Substitutions in a nanobody against a bacterial SnoaL-like domain protein

The surface covered by the nanobody was a patch of short helices and neighbouring loops on a bacterial SnoaL-like domain protein, where hydrophobic side chains lay among polar and charged ones. All structures and outcomes here were computed, so each change in binding is a prediction and none was measured.

Target sequence: MSDTSGQTVNRFLNALHAKDVPAALEQVSENAQITVFPMQIRKGPKLVIDTLLTDIVRAFPDVLITVRNVISVGNVAVAEFKLEGTQSADFLGAINQEKHLDLDTAWRFTVEAGAITGIDAYWCQNQLYRRLAIKRQDHVTIV

Starting nanobody sequence: EVQLVESGGGLVQAGGSLRLSCVASGITLGDSFQAWYRQPPGNERDWVATIQGPTIEYADSVKGRFTVSRDNAKNTLYLQMNSLEPEDTATYYCWDFRNNIWGQGTLVTVSS

Modelled complex:
Amino acid sequence: MSDTSGQTVNRFLNALHAKDVPAALEQVSENAQITVFPMQIRKGPKLVIDTLLTDIVRAFPDVLITVRNVISVGNVAVAEFKLEGTQSADFLGAINQEKHLDLDTAWRFTVEAGAITGIDAYWCQNQLYRRLAIKRQDHVTIV
Amino acid sequence: EVQLVESGGGLVQAGGSLRLSCVASGITLGDSFQAWYRQPPGNERDWVATIQGPTIEYADSVKGRFTVSRDNAKNTLYLQMNSLEPEDTATYYCWDFRNNIWGQGTLVTVSS
Repeated sequence: MSDTSGQTVNRFLNALHAKDVPAALEQVSENAQITVFPMQIRKGPKLVIDTLLTDIVRAFPDVLITVRNVISVGNVAVAEFKLEGTQSADFLGAINQEKHLDLDTAWRFTVEAGAITGIDAYWCQNQLYRRLAIKRQDHVTIV
Repeated sequence: EVQLVESGGGLVQAGGSLRLSCVASGITLGDSFQAWYRQPPGNERDWVATIQGPTIEYADSVKGRFTVSRDNAKNTLYLQMNSLEPEDTATYYCWDFRNNIWGQGTLVTVSS
């Protein structure tokens, strides 16, 4: 069965919503290239997304994914979604202060032969730091 | 204070070798996820290698020439670079995923 890029991305997001990181990673090719612009990670290996998803679920065990939109054209899909949860462990350099996160994000997926071969993740680092109460925001992260 | 400090860069002729070090302070590298990246002059920062536990992966352009290792007793990540080529010229950075921090970089220049 030939899935649309949107169908593949929906399976990925549904797995993440269920906190089933292995199931989400099943949608991702072993040769995928992963870019996370707020972290200044470009064209990294699949291990980047593996670790990011694992850390999201670890740091926010009550994480809620609210999908706002999935736009697909050919082999590309963009998912706009919100991540919410209460921080329970340090996350991406933000010390755990048990704050509530609500983070708007957009991830661009490239899908080939029914598998994700690329992820480009975008979010506002200032939103992340403000929600997690990082006191000194002297630097703007450049992606 | 949490920081990563790279060292060991310098000028080397093509075919030569260098060993880069990345000393962590304020965090423990342990068996977690770290990486080496490089930024060629006028270009974007490119992935070189990752290490997580026993798993090490290399970019195709450096495979067979570069070796990553980690000494937890010294809280230090290493990059051994052999058979250097002019296209390896770049500022080399280490990065820690968990804390999302980068070192300041160390410049490697490979002359022809």

Residues are numbered sequentially along each chain, without an antibody numbering scheme. In the starting model, the nanobody's Phe33 in CDR1 and Thr50 and Gln52 in CDR2 lay along the target's Pro45, Leu47, Val48 and Thr51. CDR3 reached the target's Met39, Asp55 and Leu92, while framework residues covered its Gln40, Ile41 and Arg42. This design was the first running best, and each variant was made from the running best and compared with it.

Thr50Arg, in CDR2, was predicted to impair binding severely. The threonine had rested against the target's Pro45, whereas with arginine no reliable pose was obtained. A long, charged side chain may have been hard to accommodate beside the proline ring, but there were no dependable contacts from which to judge. Thr50 was kept.

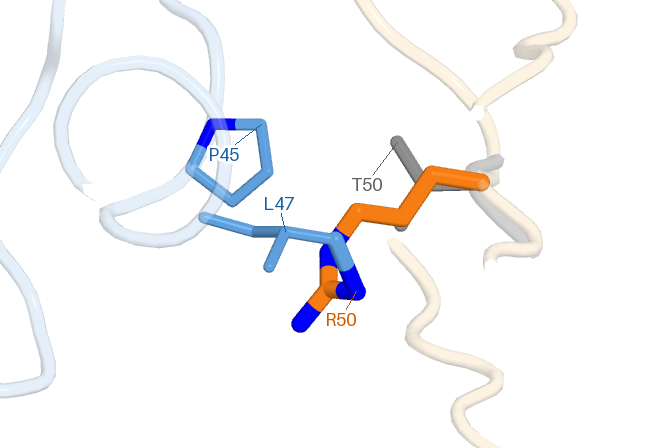
Thr50Arg near the target's Pro45 and Leu47, with the old side chain in gray, the new one in orange and target residues in blue. Throughout, dashed lines are the polar contacts of just the one model drawn; the description keeps to bonds found in a majority of the models.

With Phe33Leu, in CDR1, the modelled interface improved greatly. Phenylalanine had contacted Leu47, Val48 and Thr51 on a target helix, and leucine kept Leu47 and Thr51 while giving up Val48. Elsewhere, the binder's Ile101 gained contact with the target's Thr141. Since the smaller residue did better while touching less of the helix, a flexible aliphatic side chain probably fitted there more comfortably than a rigid ring. This variant became the running best.

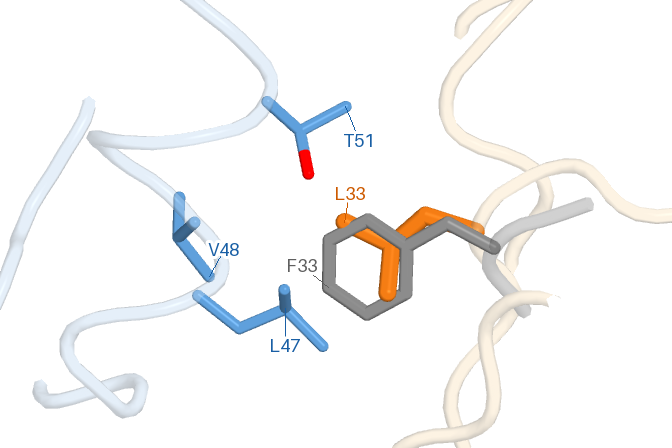
Phe33Leu beside the target's Leu47, Val48 and Thr51.

The Asn100Tyr variant, altered in CDR3, scored far below the running best. Asparagine had lain against the target's Met39 and Leu92, with a backbone hydrogen bond to Thr141, and tyrosine retained only the Met39 contact. The binder's Trp102 also lost its hydrogen bond to the Met39 backbone and its contact with Ile41. The bulky ring seemed to have unsettled the neighbouring framework as well as its own site, and it was not kept.

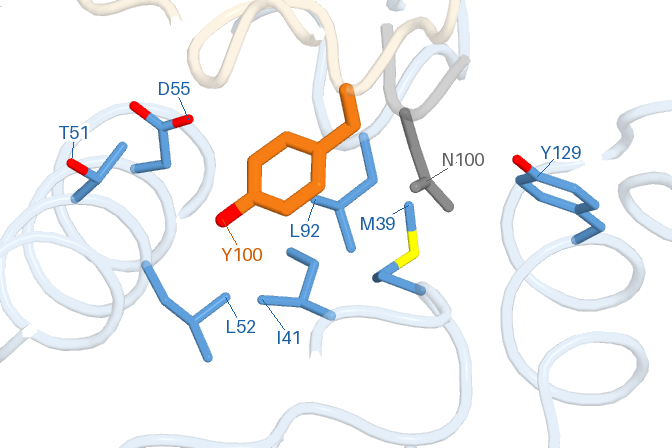
Asn100Tyr among the target's Met39, Ile41, Thr51, Leu52, Asp55, Leu92 and Tyr129.

Glu57Leu, in CDR2, left predicted binding essentially unchanged. Glutamate had touched the target's Pro45, and leucine reached both Pro45 and Leu47. However, the hydrogen bond from the binder's Tyr37 to the backbone of the target's Arg42 disappeared, as did the contacts of binder Thr50 with Pro45 and binder Ile101 with Thr141. These losses may have offset the added hydrophobic contact. The running best retained Glu57.

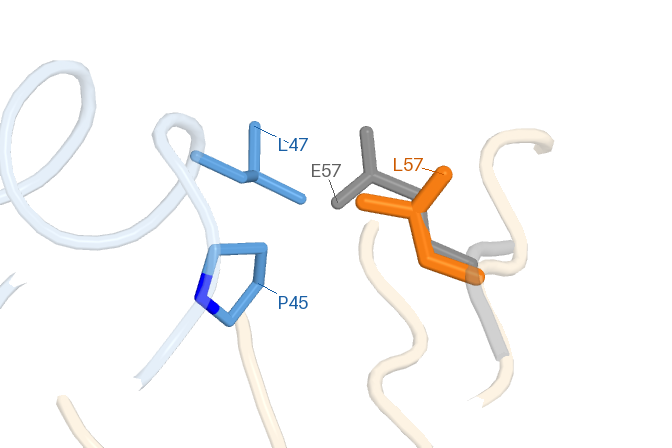
Glu57Leu beside the target's Pro45 and Leu47.

A variant combining Trp95Ala and Ile101Tyr, both in CDR3, was expected to be a much weaker binder. Tryptophan had covered the target's Met39 and Ile41, where alanine made no lasting contact. Ile101 had rested on the target's Thr141, while tyrosine only grazed that residue and His139. The binder's Phe97 gained contact with Ile41 and lost Asp55. Removing a large ring from a hydrophobic patch was a plausible cause, but the two substitutions were not tried separately. Both were dropped.

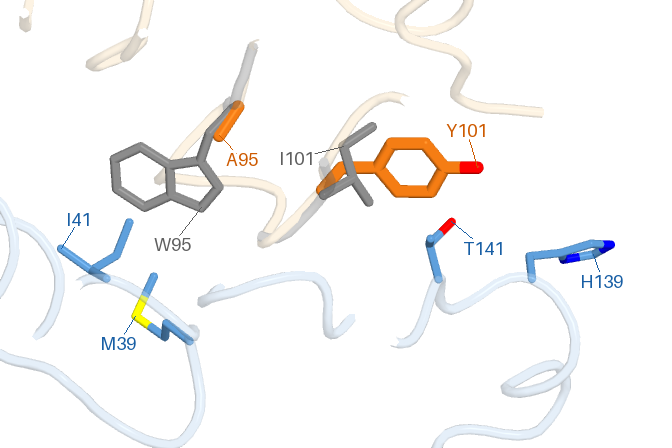
Trp95Ala and Ile101Tyr with the target's Met39, Ile41, His139 and Thr141.

Glu57Leu in CDR2 together with Arg98Ala in CDR3 was predicted to improve binding. Leu57 again reached the target's Pro45 and Leu47, and the binder's Ile101 again left Thr141. Arg98 had formed a salt bridge with the target's Asp55, but had also sat near the like charge of its Arg58. Alanine removed both interactions and, of the backbone hydrogen bonds to the target's Leu92 and Gly93, kept the one to Gly93. Because Glu57Leu alone had been neutral, the gain pointed to Arg98Ala, at least in this pairing. Relief of the repulsion may have outweighed the lost salt bridge. Both substitutions entered the running best.

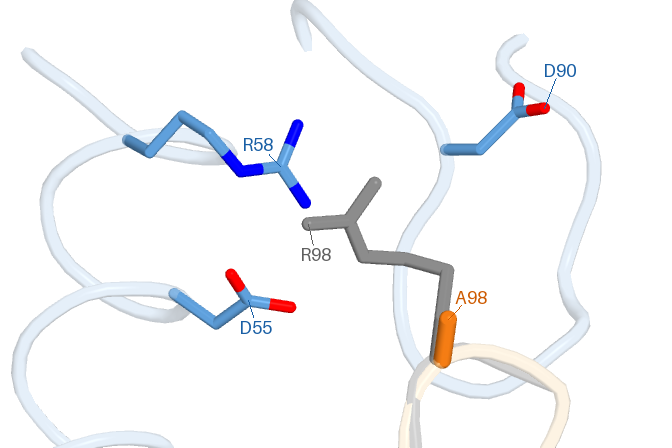
Arg98Ala near the target's Asp55, Arg58 and Asp90.

The modelled interface deteriorated sharply with Leu57Phe in CDR2. Phenylalanine touched the same target residues as leucine, Pro45 and Leu47, so the contacts did not explain the result. The site may have been too confined for an aromatic ring, although it had accepted both glutamate and leucine. Leu57 stayed.

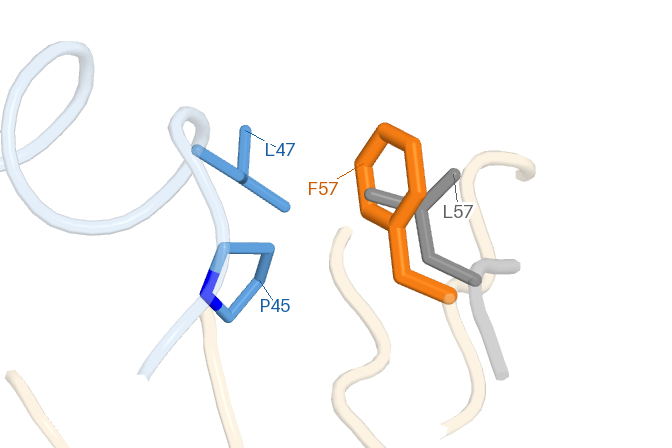
Leu57Phe beside the target's Pro45 and Leu47.

Ala98Glu, in CDR3, was expected to give a far weaker binder. The backbone hydrogen bond to the target's Gly93 persisted and the one to Leu92 returned. The binder's Glu44 gained contact with the target's Arg42, while binder Thr50 lost Pro45. These changes offered no clear explanation. Since arginine had also appeared less suitable than alanine, a long, charged side chain of either sign may have been a burden here. Ala98 was retained.

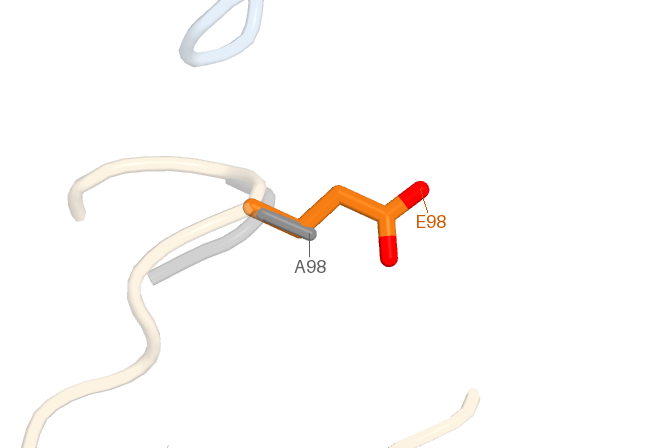
Ala98Glu, with no target residue close enough to be drawn.

The variant carrying Gln52Lys, in CDR2, scored above the running best. Lysine preserved glutamine's contact with the target's Leu47 and added a hydrogen bond to Thr51. In the framework, Glu44 came against the target's Arg42 and Asp46 formed a salt bridge with it, though binder Thr50 lost contact with Pro45. Lysine probably suited this site because its hydrocarbon stem could lie along the leucine while its amino group reached the threonine. This variant became the running best.

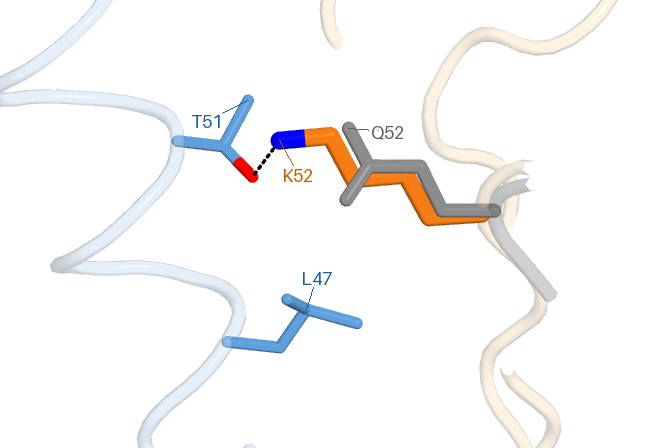
Gln52Lys beside the target's Leu47 and Thr51.

Phe97Thr, in CDR3, was predicted to impair binding heavily. The phenylalanine had spanned the target's Met39, Thr51, Leu52, Asp55 and Leu92, and threonine reached only Thr51. A short, polar side chain evidently could not fill this largely hydrophobic site between the helices and the loop. Phe97 stayed.

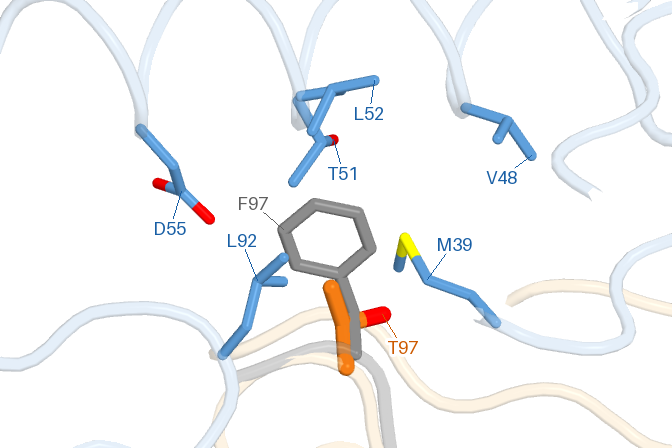
Phe97Thr among the target's Met39, Val48, Thr51, Leu52, Asp55 and Leu92.

With Lys52Thr in CDR2, the design scored well below the running best, by a wide margin. Threonine lost both the contact with the target's Leu47 and the hydrogen bond to Thr51, which it merely brushed, and the whole nanobody shifted its pose. Glutamine and lysine had both reached Leu47, suggesting that length mattered at this position. Lys52 was kept.

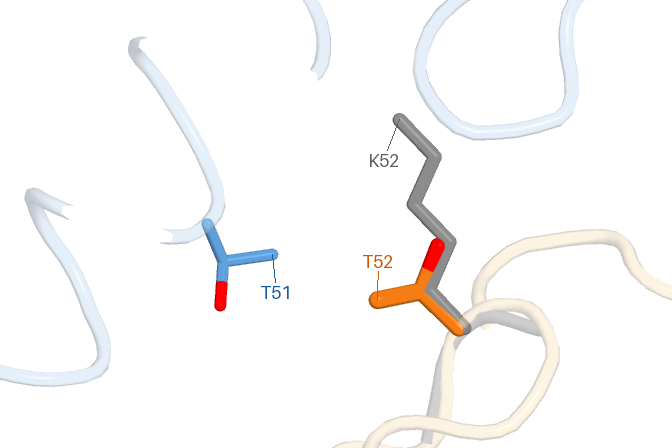
Lys52Thr near the target's Thr51, with the old binder laid onto the new pose.

Leu33Ala, in CDR1, made the modelled interface deteriorate markedly. Leucine had sat against the target's Leu47 and Thr51, but alanine held no stable contact. The binder's Tyr37 and Trp102 also lost the target's Ile41, and its Phe97 lost Asp55. Taken with the phenylalanine result, this suggested a preference for intermediate size, with enough side chain to reach the helix and support the surrounding interface. Leu33 remained.

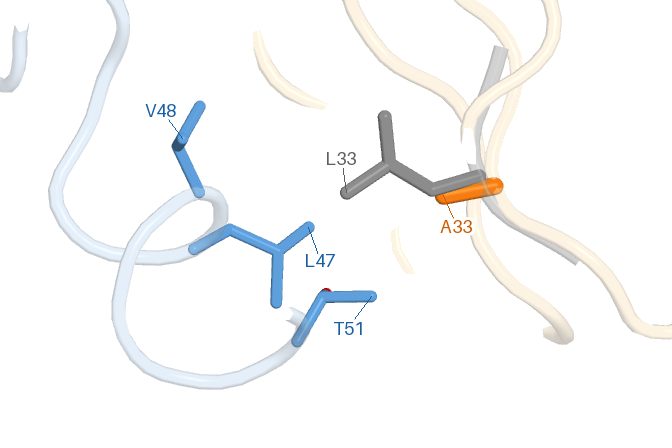
Leu33Ala beside the target's Leu47, Val48 and Thr51.

The Leu57Asp variant, changed in CDR2, scored about level with the running best. Aspartate only skimmed the target's Pro45 and Leu47, where leucine had packed, and the binder's Thr50 regained contact with Pro45. As with the earlier exchange of glutamate for leucine, hydrophobic contact from this position seemed to contribute little. The running best kept Leu57.

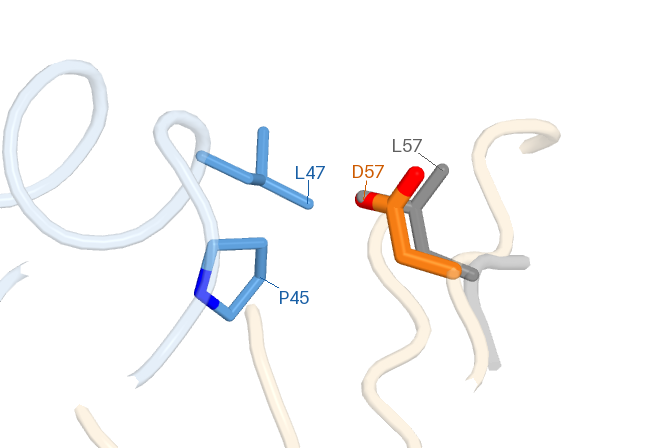
Leu57Asp beside the target's Pro45 and Leu47.

Leu33Met in CDR1 with Phe97Tyr in CDR3 was expected to bind about as well as the running best. Methionine preserved the contacts with the target's Leu47 and Thr51. Tyrosine kept the target's Met39, Thr51, Asp55 and Leu92 and added a hydrogen bond to Asp55, but lost Leu52. The binder's Ala98 also lost its backbone hydrogen bond to Leu92, which was present in the running best. Both conservative substitutions seemed tolerated, although opposing effects could have cancelled. Neither was carried forward.

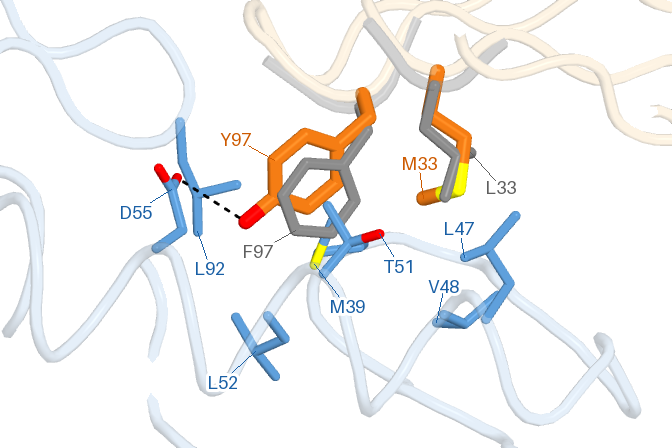
Leu33Met and Phe97Tyr with the target's Met39, Leu47, Val48, Thr51, Leu52, Asp55 and Leu92.

Asp31Asn in CDR1 with Ala98Ser in CDR3 made no appreciable difference to predicted binding. Neither residue at position 31 had a persistent contact with the target. Serine, like alanine, formed backbone hydrogen bonds with the target's Leu92 and Gly93, consistent with a small, uncharged side chain being sufficient there. The running best was unchanged.

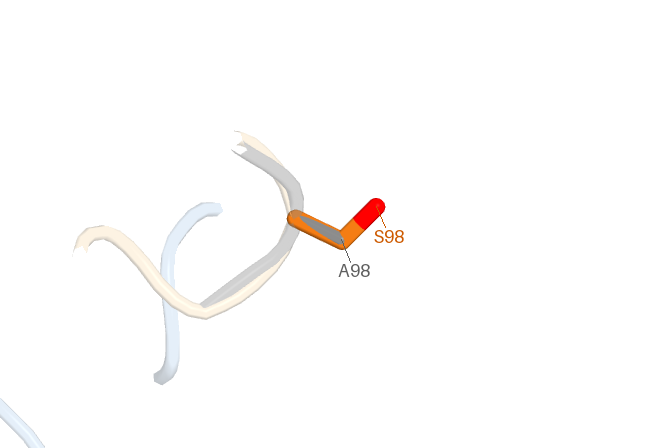
Ala98Ser, with no target residue close enough to be drawn.

The best design overall was the variant that introduced Gln52Lys, which also carried Phe33Leu, Glu57Leu and Arg98Ala. It had a confidently modelled interface and was expected to be a much stronger binder than the starting nanobody.

Final nanobody sequence: EVQLVESGGGLVQAGGSLRLSCVASGITLGDSLQAWYRQPPGNERDWVATIKGPTILYADSVKGRFTVSRDNAKNTLYLQMNSLEPEDTATYYCWDFANNIWGQGTLVTVSS

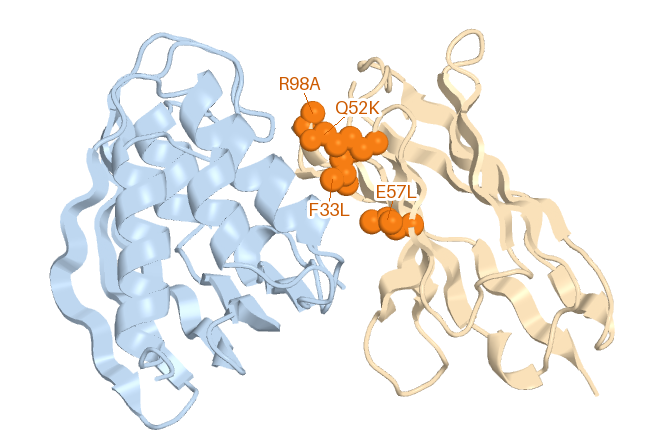
The whole final complex, with the target in pale blue, the binder in pale orange and the side chains that differ from the start as orange spheres.

Against this target, the predictions favored a medium-sized aliphatic residue at binder position 33 and a long hydrogen-bond donor, lysine, at position 52, both meeting the target's Leu47 and Thr51. They favored an aromatic ring at binder position 97, between the target's Met39, Leu52 and Leu92, and a small, uncharged residue at position 98, whose backbone bonded to the Leu92 and Gly93 loop. The best model also kept the binder's Trp95, Asn100 and Trp102 around the target's Met39, and framework residues Tyr37, Glu44 and Asp46 at Ile41 and Arg42, although most of these were never varied alone. Binder position 57 accepted leucine or an acidic residue. The predictions disfavored added bulk in the form of arginine at binder position 50, phenylalanine at 57 or tyrosine at 100, as well as long, charged side chains at 98 and short ones at 33, 52 or 97.